# Substitutions in a minibinder against Taupapillomavirus E6

The starting design is a 74-residue minibinder that rests three helices and several loops against its target, protein E6 from Taupapillomavirus. All structures and outcomes here are computed, and none has been tested by experiment.

Target sequence: MAAVAPSSIGDLSRFFGKPATDIRLDCIFCGNYLTNADKISFDWKALCVVWRVGVPFGVCTKCCEARAHEDCIKHTSCTLESDGVEAFTGKHLSLVPVRCRWCLGLLTCAEKEFSRLRRDPLFLVRKCWRGTCSACLCKQE

Starting binder: GPSEAERFREAVREYRARYIPEGLRIRAERYGLSPAQVEAVRRIALAETNVKYAQTPDGPVPVPELEDVLTPNN

A model of the two together, with the target as the first chain:
């Protein structure tokens, strides 16, 4: 009853009554349509559709990755290891959402535990913790 | 007279009043929306909060930030 704006491409599909492949969604940054691979990546990462004046937007993979690193550099307010993050938040790491600083994908519980074992820095970027997912380890340094 | 902040907020209201109806028309055509779906999209547009706007020589425009894709809209 209370309207909640659709926040995933799957939600848009249900909202408009069309398959995801028929949803022509613009990237909010570059203006190009998301490809079907972009749509799969967007929802896999649990990114949120952005609504502006009644127009839904997503972010394409290229813009997401290009902007994620800069966002981390410009907006980190503190850097802690996993034990420090637990002390800061009062939560076990498994309950703390952590996104990759390179691609914005959500880290799995295993990836968060590997971050703990490696003693990786975790960055607080505005309200979101950032680490490094397994796929992006080669970019770390 | 009204403060600079009040003038900017007024300009944002005028921008939204101008462009929300156009966005609704385009969405209705693009997706073949029923009247109920058009009303739902209108509610989404009217409920927008915390959108950052920048003043430009041509008036205010919404500024996309990467953080916007990390939090759901209402």
């Amino acid at each position: 009853m209370a309207a909640v704006a659709p926040s995933s491409i799957g939600d848009l599909s249900r909202f408009f009554g069309k398959p995801a492949t028929d949803i022509r969604l613009d990237c909010i940054f570059c203006g190009n349509y998301l490809t079907n691979a972009d749509k799969i990546s967007f929802d896999w990462k649990a990114l949120c559709v952005v609504w502006r004046v009644g127009v839904p937007f997503g972010v394409c993979t290229k813009c997401c990755e290009a902007r994620a690193h800069e966002d981390c550099i410009k907006h980190t307010s503190c850097t802690l290891e996993s034990d420090g993050v637990e002390a800061f938040t009062g939560k076990h790491l498994s309950l703390v959402p952590v996104r990759c600083r390179w691609c914005l994908g959500l880290l799995t519980c295993a990836e968060k535990e590997f971050s703990r074992l490696r003693r990786d820095p975790l960055f607080l970027v505005r309200k979101c913790w950032r680490g490094t997912c397994s796929a992006c380890l080669c970019k770390q340094e | 007279g009204p403060s600079e902040a009040e003038r900017f907020r007024e300009a944002v209201r005028e921008y939204r009043a101008r462009y929300i109806p156009e966005g609704l028309r385009i969405r209705a055509e693009r997706y073949g929306l029923s009247p109920a779906q058009v009303e739902a999209v209108r509610r989404i547009a009217l409920a927008e909060t915390n959108v950052k706007y920048a003043q430009t020589p041509d008036g205010p425009v919404p500024v996309p930030e990467l953080e916007d894709v990390l939090t759901p809209n209402n």

The binder's first two helices lie against target F15, F16 and V53. Its third helix reaches target F29, V50 and R52, and its tail touches target C48 and W51. Each candidate is made from the running best, initially this design, and compared with it.

## E65M and V69R

Q: Binder E65 grazes target F29, while binder V69 packs against target V50 and V59 and shares a backbone hydrogen bond with C48. Is the E65M, V69R candidate predicted to bind more tightly than the running best?

A: No, predicted binding is far weaker, and no reliable pose emerges. A charged arginine may suit valine's nonpolar site poorly, though E65M could also contribute.

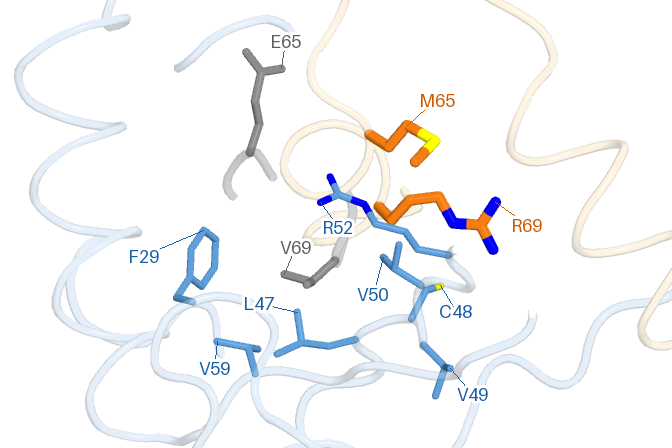
V69R and E65M near target F29, C48, V50 and V59, with old side chains gray, new ones orange and target residues blue. Dashes in these pictures mark polar contacts in a single prediction; the discussion ignores those that don't recur across predictions.

## I20L and P72F

Q: Binder I20, in the first helix, touches target V53, and P72, in the tail, touches target C48. Would I20L with P72F make a stronger or weaker candidate?

A: Weaker, the prediction says. Leucine keeps the V53 contact, while phenylalanine leaves C48 for target V4, A5 and S7. Losing proline's rigidity may unsettle the tail, but neither substitution is tested alone.

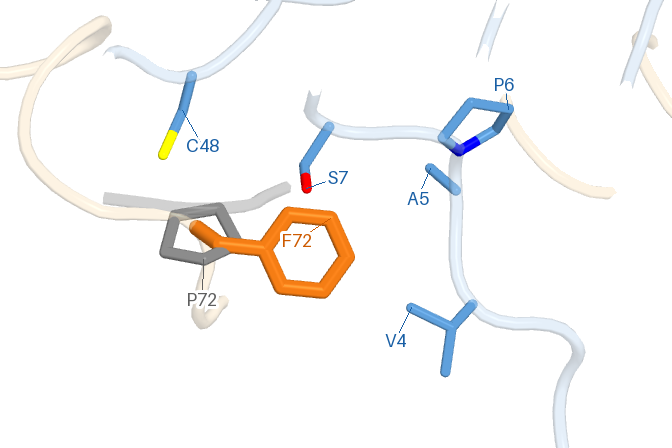
P72F with target V4, A5, S7 and C48.

## T71E

Q: Binder T71, in the tail, only brushes target C48. What is the predicted effect of T71E on binding?

A: Neutral. Glutamate also just brushes C48, suggesting a peripheral position that tolerates charge. The starting design remains the running best.

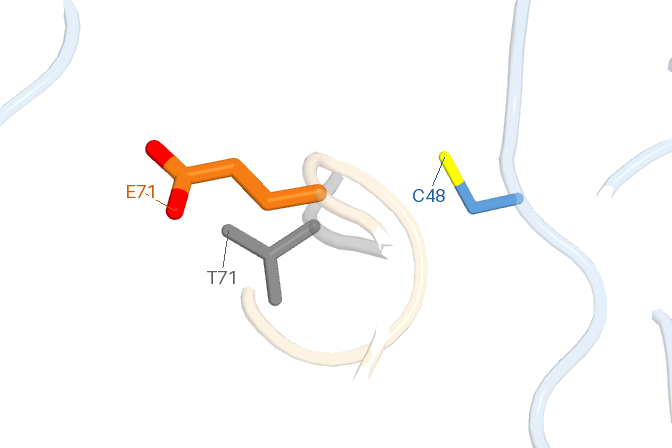
T71E beside target C48.

## Y31D and V69Y

Q: Binder Y31, in the first helix, packs against target F16, K18 and I23 and hydrogen-bonds to the R24 backbone. Binder V69 sits on target V50 and V59. Does Y31D with V69Y reduce predicted affinity?

A: Yes, it seems to decrease. Aspartate forms a salt bridge with target R24 but gives up the ring's packing. The new tyrosine keeps the backbone bond to target C48 and reaches I28, F42 and F57, while several contacts elsewhere disappear. Lost packing at 31 or crowding at 69 could outweigh the gains.

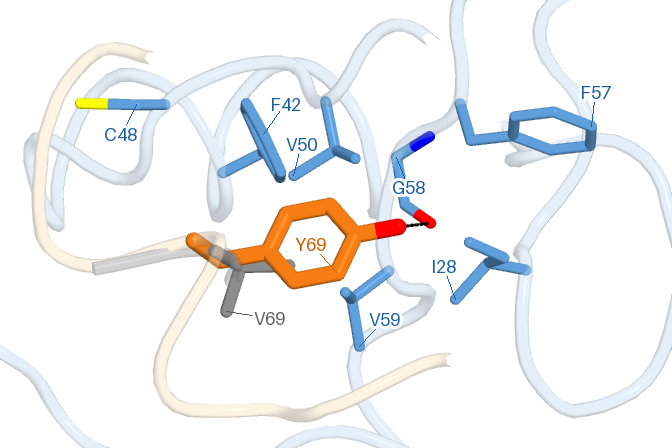
V69Y among target I28, F42, V50, F57 and V59.

## I20P and L70Q

Q: Binder I20 touches target V53, and L70, in the third helix, lies against target R99. Does I20P with L70Q favour or disfavour binding?

A: It strongly disfavours predicted binding, leaving no dependable pose. Proline may disrupt the first helix, and glutamine may be too polar to replace leucine.

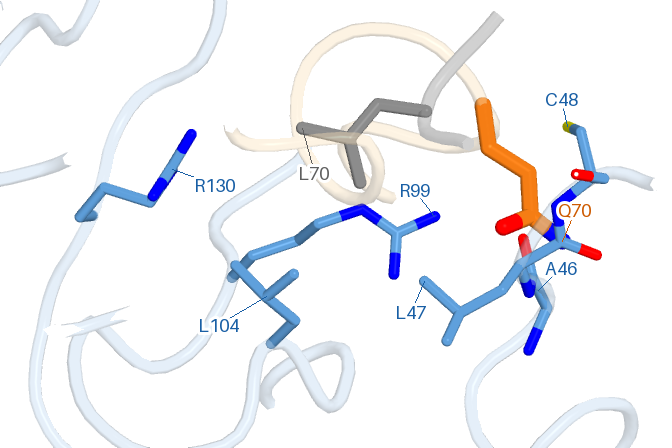
L70Q near target C48, R99 and L104, with the variant laid onto the earlier design's pose.

## E48A and P62I

Q: Binder E48, in a loop, packs against target R52 and hydrogen-bonds to the backbone of V53 and G54. Binder P62, in a strand, grazes target R52. Is E48A with P62I a gain or a loss?

A: A large predicted loss. Isoleucine packs against R52, but alanine cannot make glutamate's side-chain hydrogen bonds and only skims target W51. Losing that polar anchor is a likely cause, although P62I may share the blame.

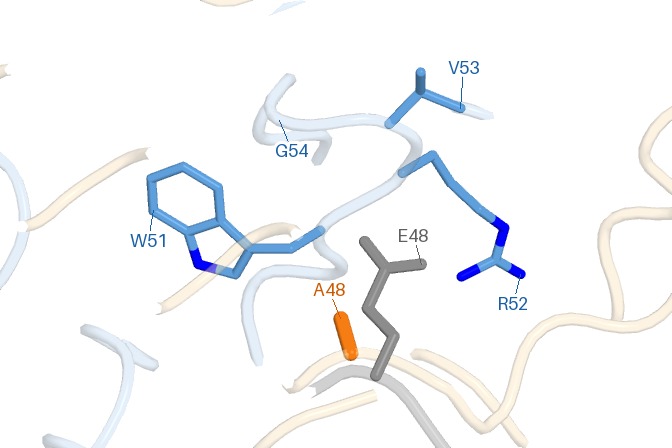
E48A beside target W51, R52, V53 and G54.

## A45S

Q: Binder A45, in the second helix, packs against target V53. Is the A45S candidate expected to bind more tightly than the running best?

A: No, predicted binding is weaker. Serine loses the V53 contact and barely reaches target G54. Only a hydroxyl has been added, which suggests that this spot prefers a small nonpolar group.

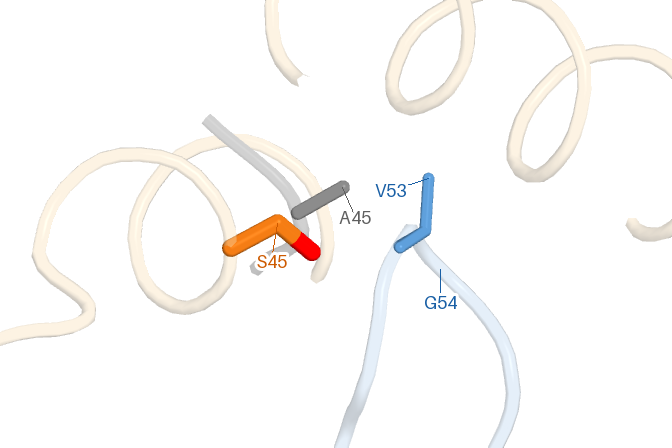
A45S beside target V53 and G54.

## Q37T and A45E

Q: In the second helix, binder Q37 hydrogen-bonds to the backbone of target F15, and A45 rests on target V53. Would Q37T with A45E make a stronger or weaker candidate?

A: Far weaker in the prediction, with no trustworthy pose. Glutamate is larger and more polar than serine, so it plausibly fits position 45 even less well. Threonine may also be too short to reach F15.

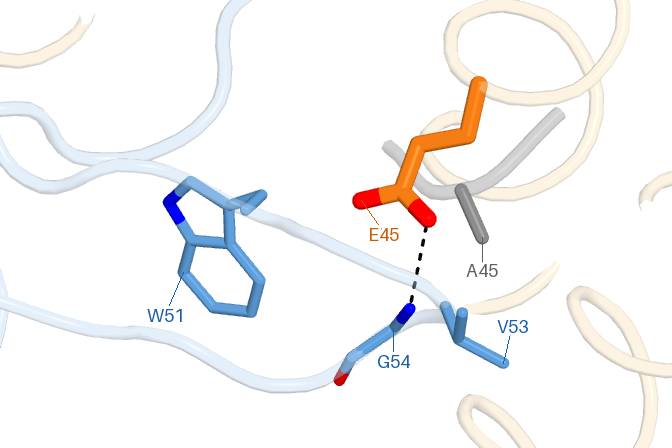
A45E near target W51, V53 and G54.

## F8L and N73Q

Q: Binder F8, in the first helix, has no lasting target contact, while N73, in the tail, touches target W51. What is the predicted effect of F8L with N73Q?

A: Positive. Glutamine keeps the packing and adds a hydrogen bond to the W51 backbone, perhaps through its longer reach. Leucine stays off the interface but could matter through the fold. Both substitutions enter the running best.

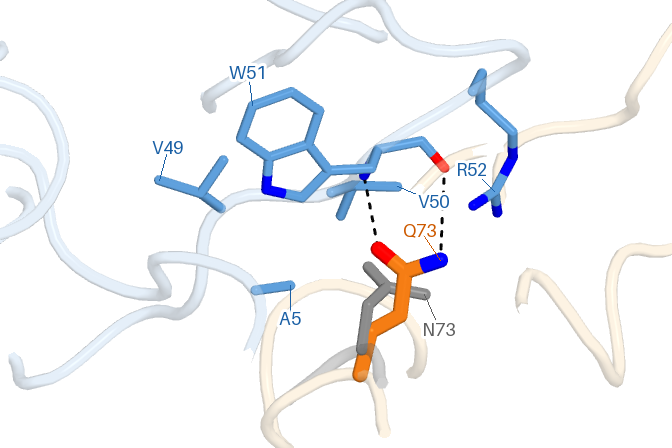
N73Q beside target V50, W51 and R52.

## Y19K and E67R

Q: In the running best, binder Y19, in the first helix, grazes target V53, and E67, in the third, touches target R126. Does Y19K with E67R reduce predicted affinity?

A: No, it seems to increase, and both are carried forward. Lysine packs against V53, probably using its hydrocarbon stem. Arginine still touches R126 but brings like charges together, so the contacts do not fully explain the gain.

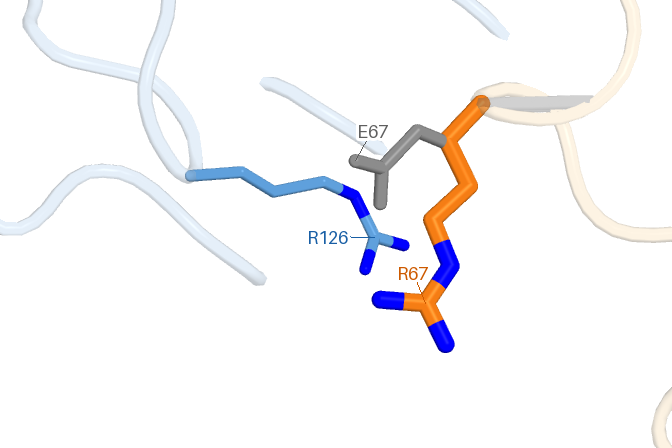
E67R beside target R126.

## K19R and D68N

Q: Binder K19 rests on target V53, while D68, in the third helix, touches target V50 and forms a salt bridge with R52. Does K19R with D68N favour or disfavour binding?

A: It does neither in the prediction, so the running best stands. Arginine keeps the V53 contact, and asparagine keeps V50 and hydrogen-bonds to R52. A neutral polar partner for R52 may be enough here.

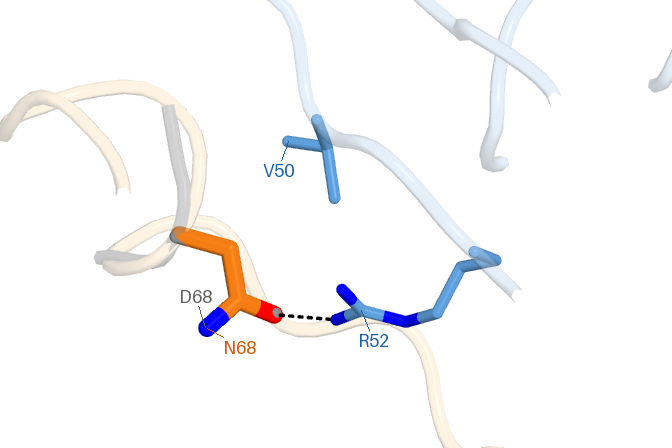
D68N with target V50 and R52.

## Q37E and L70Q

Q: Binder Q37 hydrogen-bonds to the target F15 backbone, and binder L70 packs against target R99. Is Q37E with L70Q a gain or a loss?

A: A large predicted loss, without a credible pose. Glutamate lacks the amide that can donate a hydrogen bond to a backbone carbonyl. However, L70Q has now appeared in two such candidates, and either substitution could be responsible.

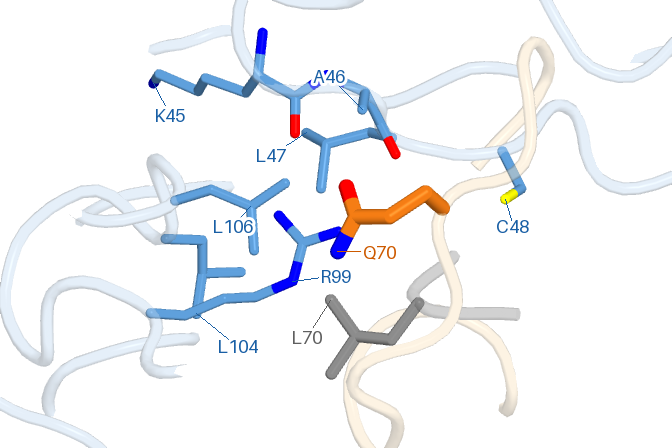
L70Q near target R99, L104 and L106, with the variant laid onto the earlier design's pose.

## Y31M and I44W

Q: Binder Y31 touches target F16 and hydrogen-bonds to the R24 backbone. Binder I44, in the second helix, touches target A5 and W51. Is the Y31M, I44W candidate predicted to bind more tightly?

A: No, predicted binding is essentially unchanged, and neither is kept. Methionine packs against target F16 and K18 without the hydrogen bond. Tryptophan adds contacts with target A2, V4, P6 and F15. Both sites may accept varied nonpolar groups, or a gain and a loss may cancel.

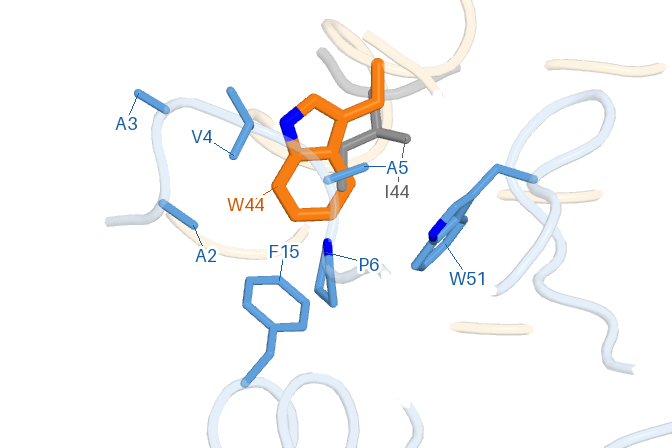
I44W among target A2, V4, A5, P6, F15 and W51.

## R30Y

Q: Binder R30, in the first helix, sits close to the like-charged target R24. Would R30Y make a stronger or weaker candidate?

A: Neither; the two are predicted to be equivalent. Tyrosine packs against R24 and hydrogen-bonds to it, yet the apparent repulsion may have cost little to begin with. R30 stays.

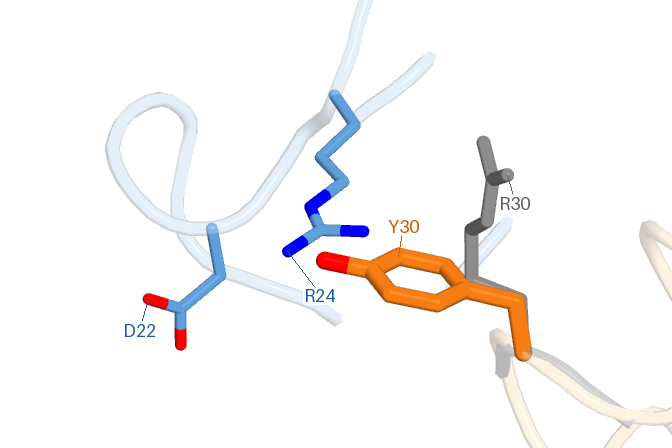
R30Y beside target D22 and R24.

## R27M

Q: Binder R27, in the first helix, touches target V55. What is the predicted effect of R27M?

A: Positive. Methionine packs against target F16, V55 and P56. This nonpolar patch probably suits a flexible, uncharged side chain better than arginine. R27M joins the running best.

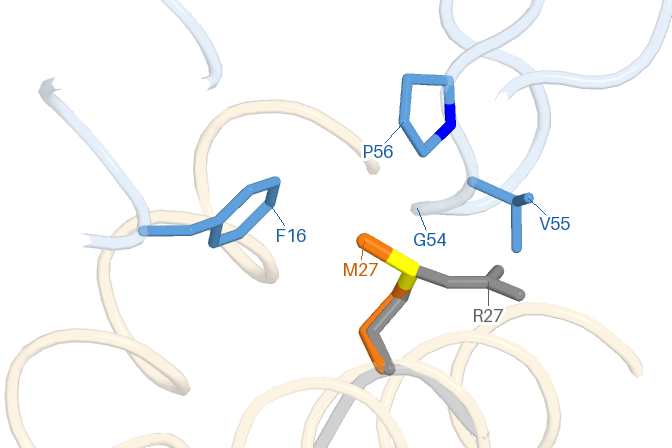
R27M with target F16, V55 and P56.

## R30Q

Q: Binder R30 lies against target R24, positive charge beside positive charge. Does R30Q reduce predicted affinity?

A: No, it seems steady. Glutamine makes only glancing contact with R24. With arginine, tyrosine and glutamine faring alike, this position appears to matter little, and R30 is retained.

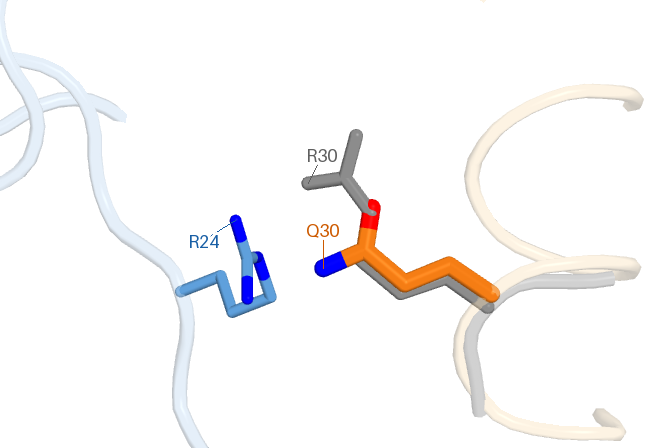
R30Q beside target R24.

## L66K and Q73Y

Q: Binder L66, in the third helix, nestles among target F29, R67, D71 and L104. Binder Q73 packs against target W51 and hydrogen-bonds to its backbone. Does L66K with Q73Y favour or disfavour binding?

A: It strongly disfavours predicted binding. The pose shifts, neither new residue holds a steady contact, and binder V69 loses its backbone bond to target C48. Lysine may be unwelcome in leucine's partly nonpolar pocket, although tyrosine's effect cannot be separated out.

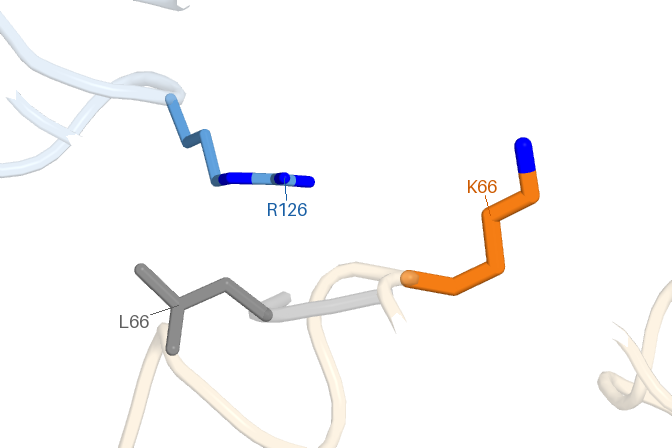
L66K and target R126, with the old binder laid onto the new pose.

## M27Q

Q: Binder M27 packs against target F16, V55 and P56. Is M27Q a gain or a loss?

A: Seemingly a wash in the prediction, so methionine stays. Glutamine touches the same patch only lightly. The earlier gain may therefore owe more to removing arginine's charge or bulk than to methionine's packing.

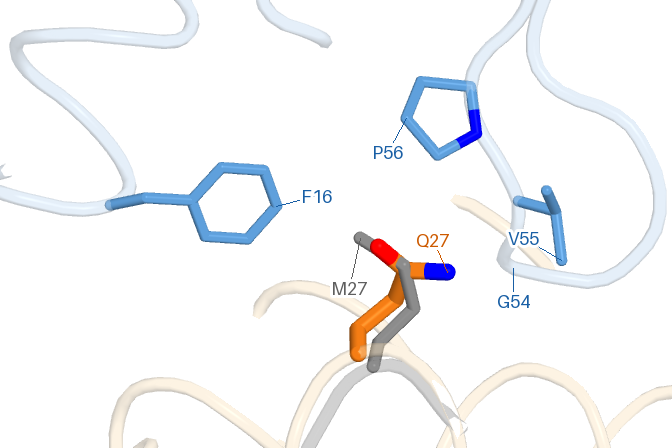
M27Q with target F16, G54, V55 and P56.

## The final design

The best design overall carries F8L, Y19K, R27M, E67R and N73Q. It is predicted to bind far better than the starting design, and its interface is modelled with confidence.

Final binder: GPSEAERLREAVREYRARKIPEGLRIMAERYGLSPAQVEAVRRIALAETNVKYAQTPDGPVPVPELRDVLTPQN

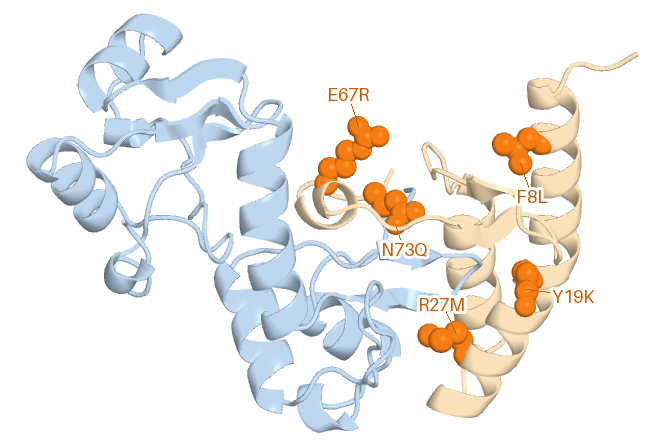
The whole final complex, with the target pale blue, the binder pale orange and side chains that differ from the start as orange spheres.

## What this target wants from a binder

Single substitutions give the clearest guidance. The predictions favour small, nonpolar alanine at binder position 45, against target V53. At position 27, facing target F16, V55 and P56, they favour an uncharged methionine or glutamine over arginine.

The evidence from pairs is less certain. It supports nonpolar side chains at binder positions 66, 69 and 70, where the third helix meets target F29, V50, V59 and R99, and at 31, against target F16. It also favours hydrogen bonds to the target backbone, from binder Q37 to F15, E48 to V53, V69 to C48 and Q73 to W51. Binder K19 and R67 help as a pair, while positions 30 and 71 look tolerant, and 68 seems to accept either aspartate or asparagine.

The predictions argue against polar groups at binder position 45 and, more tentatively, against charge at 31, 66 or 69, glutamine at 70 and proline within the first helix. Nor do they reward bulk for its own sake: the candidates with aromatic rings added at 44, 69 or 72 make new contacts without any gain in predicted binding.